Researcher: The target is a HEPN domain-containing protein from Burkholderiales: MTTPDERRRNLIWGREALEEQSVDVALPENWREASAELLIRYPAFAMIRDCGDHDLESLQIQYANVLAAARDLFQRMRVSSACSKGRRYSLLVILRHFY

The starting antibody Fv, with heavy (HC) and light (LC) chains each numbered sequentially, is: VH: QVQLVQSGAEVKKPGASVKVSCKASGYTFTSKAMHWVRQAPGQGLEWMGRISVSGEYIKYAPRLQDRVTMTRDTSTSTVYMELSSLRSEDTAVYYCARSRIPTMDYWGQGTTVTVSS VL: DVVMTQSPLSLPVTLGQPASISCKSSQSLVDSSGFTFLNWFQQRPGQSPRRLIYEVSNRDSGVPDRFSGSGSGTDFTLKISRVEAEDVGVYYCMQEFQLTYTFGQGTRLEIK

The predicted pose of the binder on its target:
Amino acid sequence: MTTPDERRRNLIWGREALEEQSVDVALPENWREASAELLIRYPAFAMIRDCGDHDLESLQIQYANVLAAARDLFQRMRVSSACSKGRRYSLLVILRHFY
Amino acid sequence: QVQLVQSGAEVKKPGASVKVSCKASGYTFTSKAMHWVRQAPGQGLEWMGRISVSGEYIKYAPRLQDRVTMTRDTSTSTVYMELSSLRSEDTAVYYCARSRIPTMDYWGQGTTVTVSS
Amino acid sequence: DVVMTQSPLSLPVTLGQPASISCKSSQSLVDSSGFTFLNWFQQRPGQSPRRLIYEVSNRDSGVPDRFSGSGSGTDFTLKISRVEAEDVGVYYCMQEFQLTYTFGQGTRLEIK
């Protein structure tokens, strides 16, 4: 079962991944554009950081649609031949706590 | 080629501040977070903090949080670490290291900071 | 806070012989999904650290296969099957559990 610390960590990692991907000119344009669009709707770092452990599940429910879309994007990227080995590993780690 | 090139050696008096820079090249600078790690002479590595991709999420080591400030400048692809109220025990080599999962895949060459009266 | 404890702190080794370095964490580094957040770094004399192994046993690109990592939970080991002169330096374990980062004290490997 995912702990509050693991939820917070992976939410932060997810937002960082979207930020990274939205500006990485080495990536396919459709990945950059999808990342930028999701980032607009994704919870802000301050919200994730300041959310109490008890409230993290409620935060994930509130943002369920954008989190599901981010999960789908990360999965599509991870299995693509265009995804580097290092990025594939990072996305796998992030996805383990994106329930 | 990923490179992290740091500013030159500094000599400081106790009570002063130092600001070390780390300029990145060979990757999209805005796509990676950055660590700062220091090493006192003859000692091990000590993590100082990490600044996120956007600079909007920063975590400092508790021992240093009252004296350290980390910033980044996207226009120059540079991360900065400033340590205030310097003491002799702050004499160390200061490293930047690129953050990802798993972390610290590339390191700067190090910046020697000497604090002496 | 997670404390990382290495042993030995000094490791003299004859060229061509094996070396083994222990690292123990004050708490488990395994998250609920089974990932173990333990890495190893090498620092040759006068150089910056270099990541050697990530997630217990995965060698970074360009790392010779004489280096291997193993362990689980709180107990981890770095092994060098046949020490070469270029292996002289200090070896650090490091945890990256929960967005905090702690190094062991380092193990200085020397040729005797």

Modeller: All structures and substitution effects here are computational predictions, not measurements.

Researcher: What does HC R100S/P102L do?

Modeller: It is predicted to be neutral, so the starting design remains the template. In CDR-H3, HC S100 gains a hydrogen bond to target E20, and HC L102 reaches beyond target Y89 to W13 and V93. However, HC K32 loses its salt bridge to target E20, which may offset those gains.

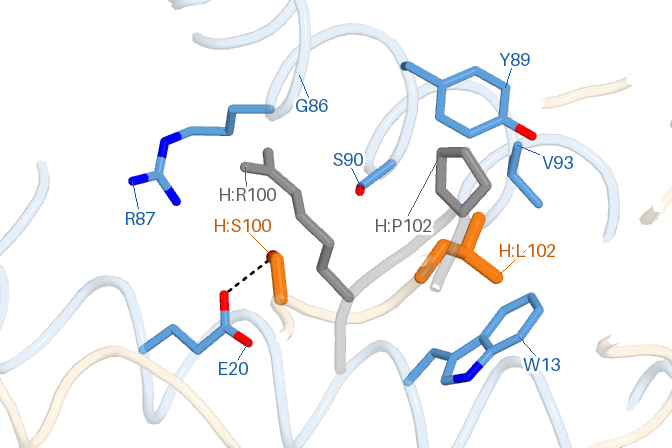
HC R100S/P102L near target W13, E20, Y89 and V93, with old side chains gray, new ones orange and target residues blue. Here and below, any dashes link polar atoms that lie close in one sampled model; a bond that most other predictions lack is treated as absent in the text.

Researcher: And HC T28N with LC S32V?

Modeller: The pair is predicted to be deleterious. HC N28 gains a hydrogen bond to the target V23 backbone. In CDR-L1, valine lacks serine's hydroxyl and loses hydrogen bonds to target M1 and E6, keeping only its backbone bond to E6. That loss may outweigh the gain.

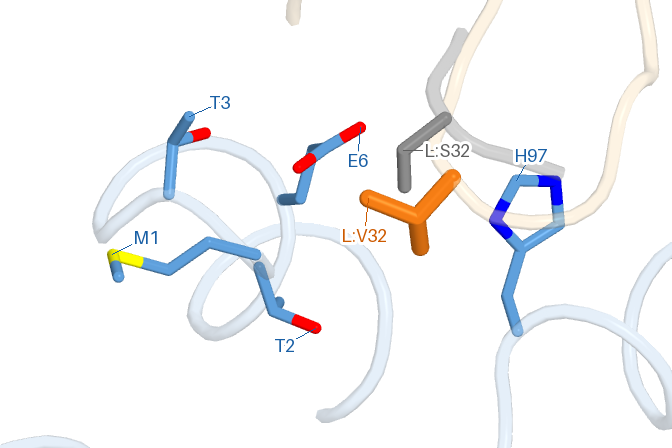
LC S32V beside target M1 and E6.

Researcher: How does LC E55D/L99V fare?

Modeller: The predicted effect is deleterious. LC D55 still hydrogen-bonds to target Y89. In CDR-L3, however, leucine lies against target R9, I12 and W13, while the shorter valine reaches only R9, so reduced hydrophobic packing is a plausible cause.

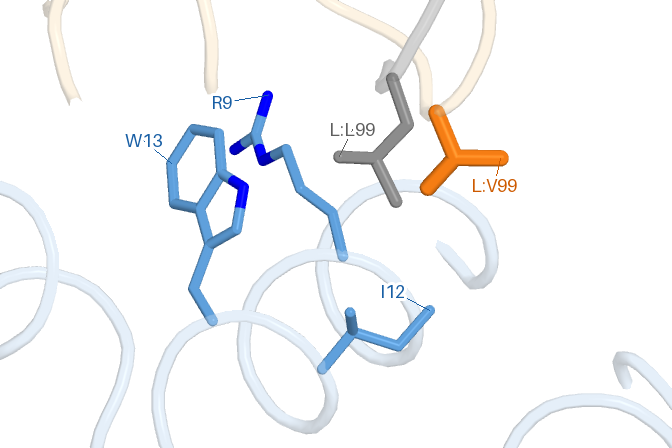
LC L99V with target R9, I12 and W13.

Researcher: What about HC Y57I with LC S32H?

Modeller: This variant is predicted to be deleterious. The CDR-H2 tyrosine rests against target I12, F45 and R49, whereas isoleucine only grazes the latter two. LC H32 keeps the bonds to target E6 but loses the one to M1. Either loss could matter.

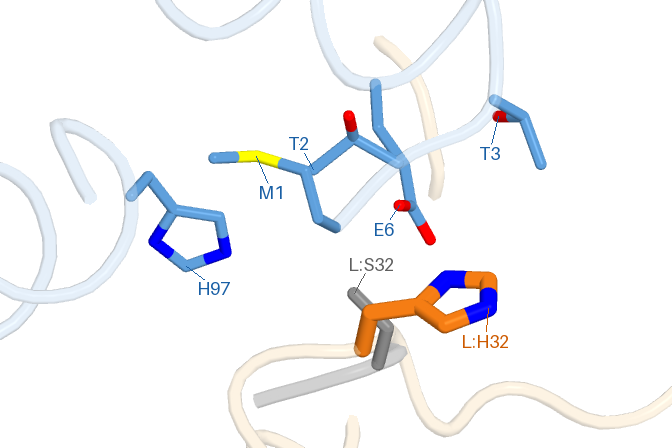
LC S32H near target M1 and E6.

Researcher: What follows from HC T28K with LC D31N?

Modeller: A strongly deleterious effect is predicted. HC K28 gains contact with target V23. LC N31 still hydrogen-bonds to target H97, but the neutral amide cannot keep aspartate's salt bridge to R9. That bridge may be worth the acid's proximity to target E6.

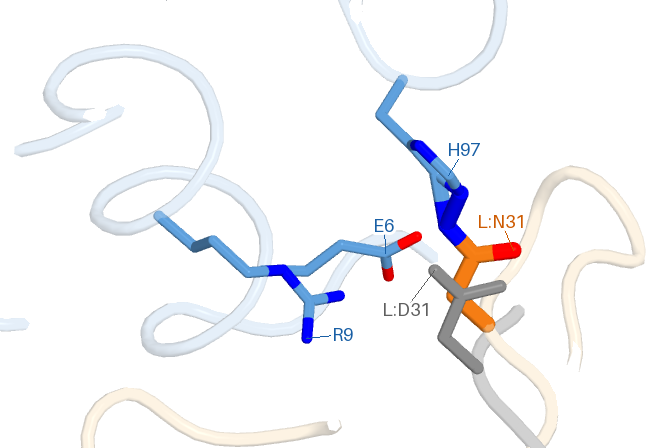
LC D31N among target E6, R9 and H97.

Researcher: And HC R50G with LC L99R?

Modeller: Together they are predicted to be deleterious. Glycine removes the HC R50 salt bridge to target E16. LC R99 and HC R100 both pair with E16 instead, but leucine's packing against target R9, I12 and W13 disappears. The new charge pairs apparently do not compensate.

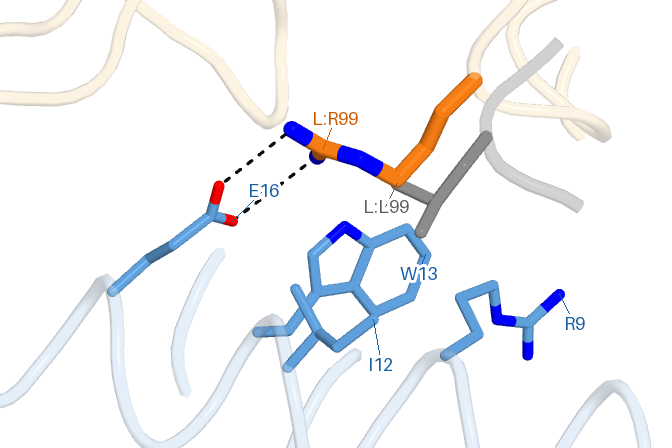
LC L99R with target R9, I12, W13 and E16.

Researcher: What happens with LC S33D/F35D?

Modeller: It is predicted to be beneficial and becomes the template. In CDR-L1, LC F35 lay against target V93 and R96; aspartate instead forms a salt bridge with R96 and a hydrogen bond with H97. LC D33 retains serine's bond to target H97, and HC K32 gains a bridge to target D24. Matching the charge of target R96 probably helps, though neither substitution is tested alone.

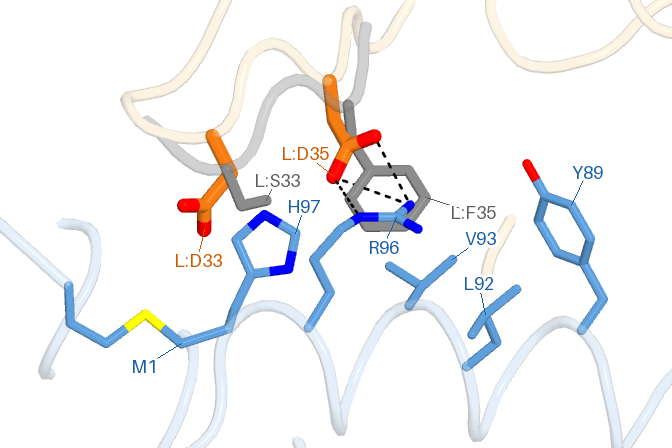
LC S33D/F35D beside target V93, R96 and H97.

Researcher: How about HC S54Y with LC S32Y?

Modeller: That is predicted to be strongly deleterious. Both serines give up side-chain hydrogen bonds, to target E19 and E6 respectively. HC Y54 leans on E19 instead, and LC Y32 on target M1 and Y99. Bulky rings seem poor replacements for small hydroxyl donors beside these acids.

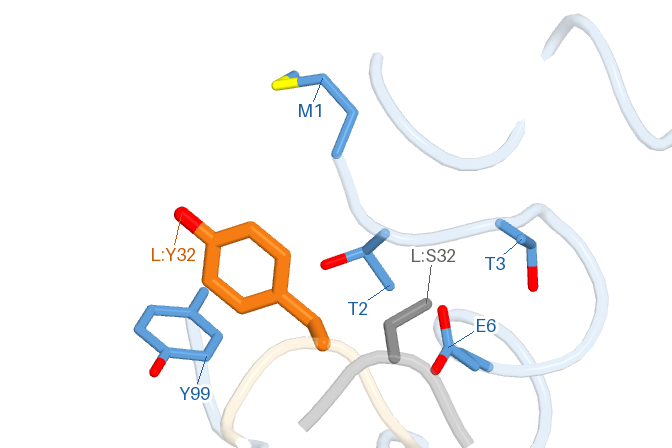
LC S32Y near target M1, E6 and Y99.

Researcher: And HC R100K with LC Y54W?

Modeller: The prediction is strongly deleterious. Arginine sat near the like-charged target R87, and lysine only brushes G86 and S90. At LC framework position 54, either ring contacts target Y89. The bridge from HC K32 to target D24 is lost, but the contacts do not clearly explain so large an effect.

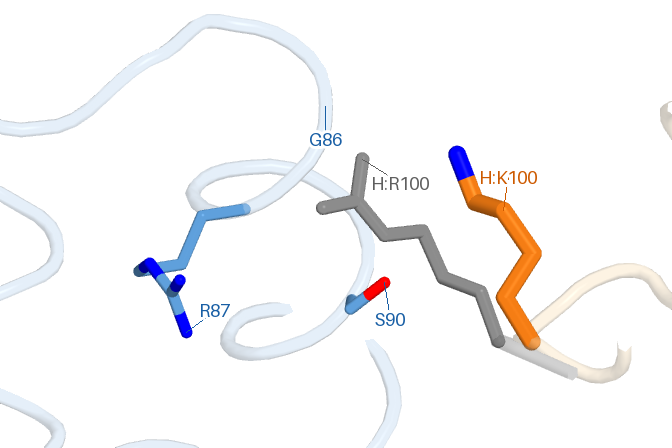
HC R100K beside target G86, R87 and S90.

Researcher: What does LC F37H/E55D do?

Modeller: It is predicted to be strongly deleterious. Histidine loses phenylalanine's packing against target W13, and the shorter acid in CDR-L2 now loses its hydrogen bond to target Y89. Both variants containing LC E55D fare worse, although each carries another substitution.

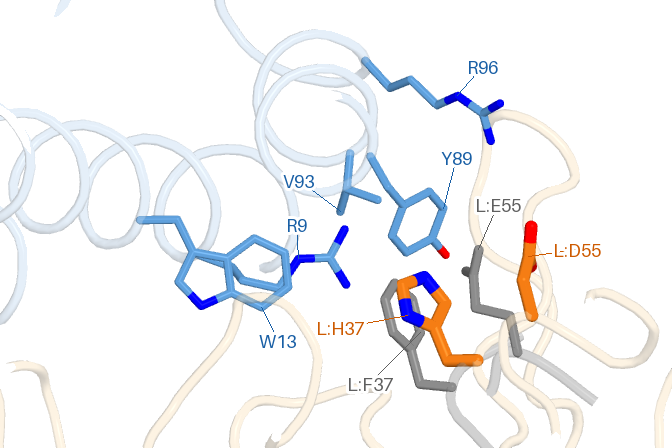
LC F37H/E55D with target R9, W13 and Y89.

Researcher: What about HC S31I/S54T?

Modeller: This pair is predicted to be neutral and is not kept. HC position 31 has little target contact with either residue. HC T54 preserves the hydrogen bond to target E19 and adds packing, suggesting that either small hydroxyl side chain serves.

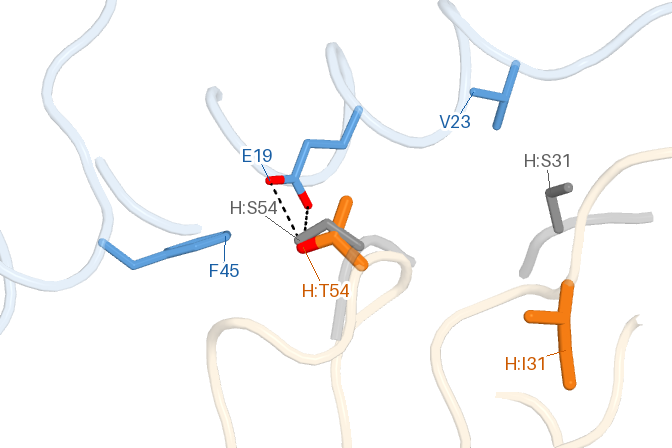
HC S31I/S54T near target E19, V23 and F45.

Researcher: And HC V53Q with LC Q98R?

Modeller: They are predicted to be strongly deleterious. HC Q53 keeps valine's contacts and adds hydrogen bonds to the target backbone at E16 and E19. LC R98 stays against target D5 and adds a salt bridge to E6. HC K32 loses target D24, but otherwise the contacts leave the result unexplained.

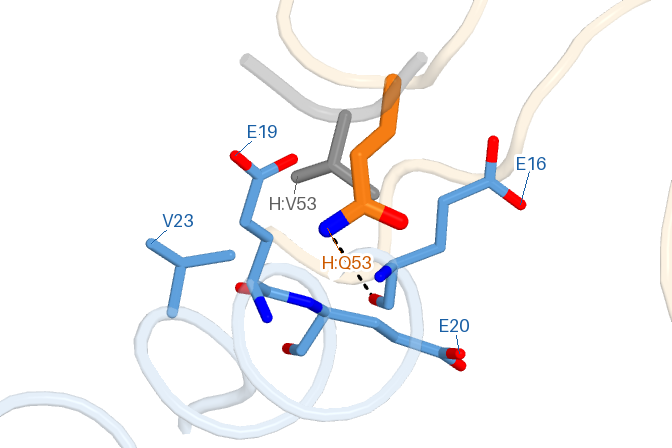
HC V53Q beside target E16, E19 and E20.

Researcher: How does HC E56K/I101Y fare?

Modeller: Its predicted effect is strongly deleterious. HC K56 removes a like-charge pairing with target E19. In CDR-H3, isoleucine nestles among target W13, S90, V93 and I94; tyrosine trades the packing against S90 and I94 for Y89. The ring may fit this hydrophobic patch less well.

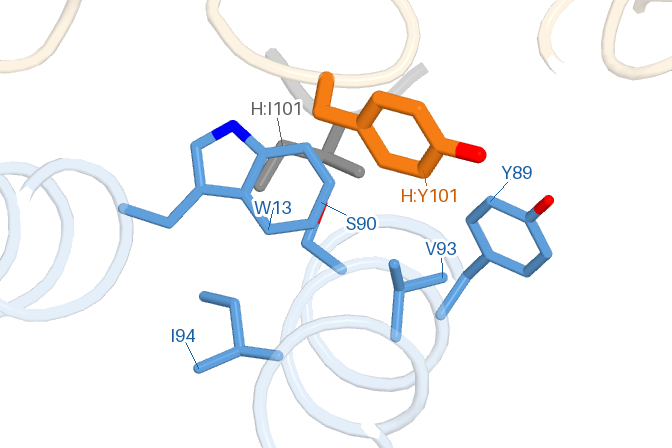
HC I101Y among target W13, Y89, S90, V93 and I94.

Researcher: What about HC I101V with LC Y54H?

Modeller: This variant is predicted to be deleterious. LC H54 still contacts target Y89. HC V101 keeps target W13 and V93 but loses I94 and S90, including its backbone hydrogen bond to the latter. Valine may be too short to fill the site.

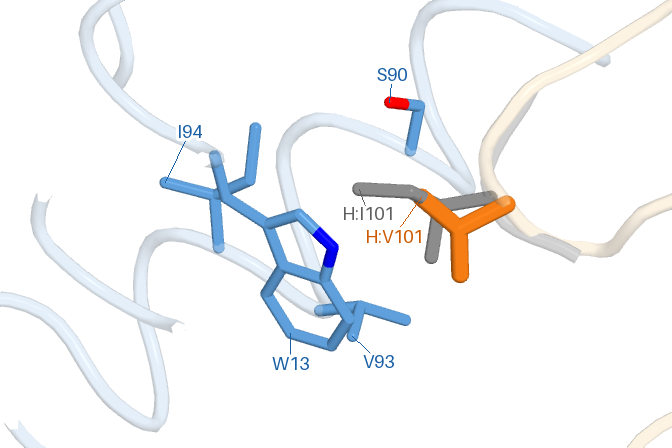
HC I101V with target W13, S90, V93 and I94.

Researcher: And LC S32A/Y54G?

Modeller: A strongly deleterious outcome is predicted. Alanine touches target M1 but loses both hydrogen bonds to E6, while glycine has no ring to lay against target Y89. Both losses may contribute.

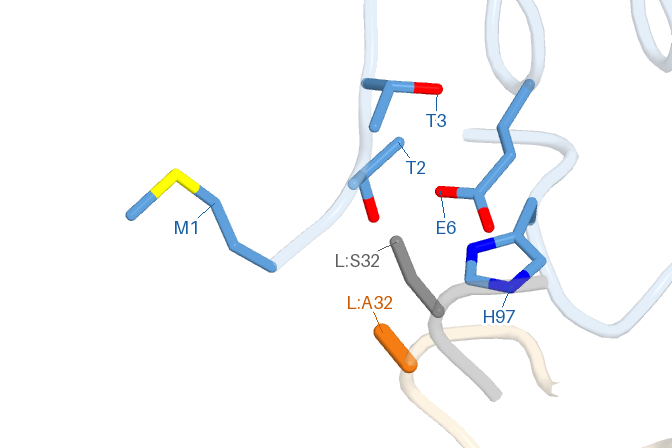
LC S32A near target M1 and E6.

Researcher: What does HC Y27W with LC D33T do?

Modeller: It is predicted to be beneficial and becomes the template. LC T33 keeps the hydrogen bond and packing with target H97 and adds contact with R96. In CDR-H1, tyrosine only skimmed target V25, and tryptophan makes no stable contact. Threonine offers the more visible explanation, but an indirect effect of HC W27 is possible.

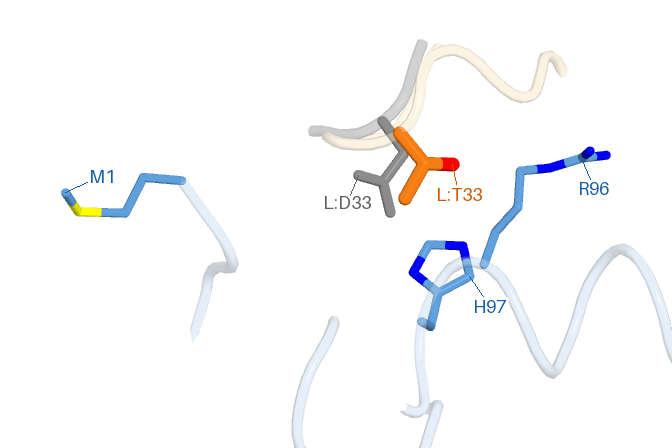
LC D33T beside target M1, R96 and H97.

Researcher: Which design is best overall?

Modeller: This template, whose HC Y27W and LC S33T/F35D together are predicted to be strongly beneficial relative to the start: VH: QVQLVQSGAEVKKPGASVKVSCKASGWTFTSKAMHWVRQAPGQGLEWMGRISVSGEYIKYAPRLQDRVTMTRDTSTSTVYMELSSLRSEDTAVYYCARSRIPTMDYWGQGTTVTVSS VL: DVVMTQSPLSLPVTLGQPASISCKSSQSLVDSTGDTFLNWFQQRPGQSPRRLIYEVSNRDSGVPDRFSGSGSGTDFTLKISRVEAEDVGVYYCMQEFQLTYTFGQGTRLEIK

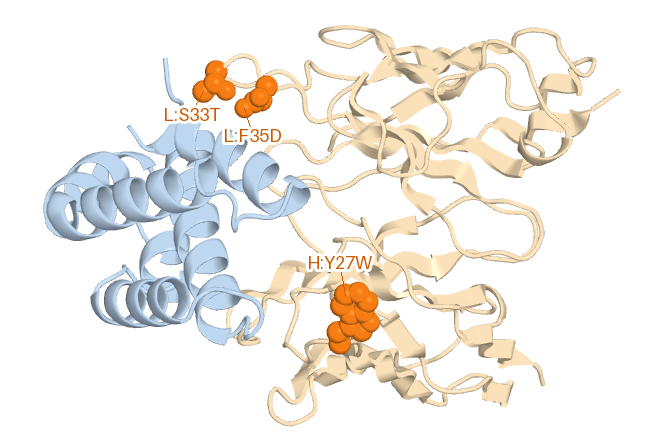
The final complex, with the target pale blue, the binder pale orange and side chains that differ from the start as orange spheres.

Researcher: What does this target want from a binder?

Modeller: The predictions favor a hydrophobic center: HC I101 against target W13, V93 and I94, LC F37 against W13, LC L99 and HC Y57 against I12, and LC Y54 against Y89. Around it they favor complementary charges, with HC K32 and HC R50 facing target E20, D24 and E16, and LC D31 and LC D35 facing target R9 and R96. Small hydroxyl side chains suit HC 54, LC 32 and LC 33, bonding to target E19, E6 and H97, while LC E55 reaches target Y89.

They disfavor shrinking the hydrophobic residues, putting a ring at HC 101, replacing LC S32 or neutralizing LC D31. Because the substitutions come in pairs, each single-position preference remains an inference.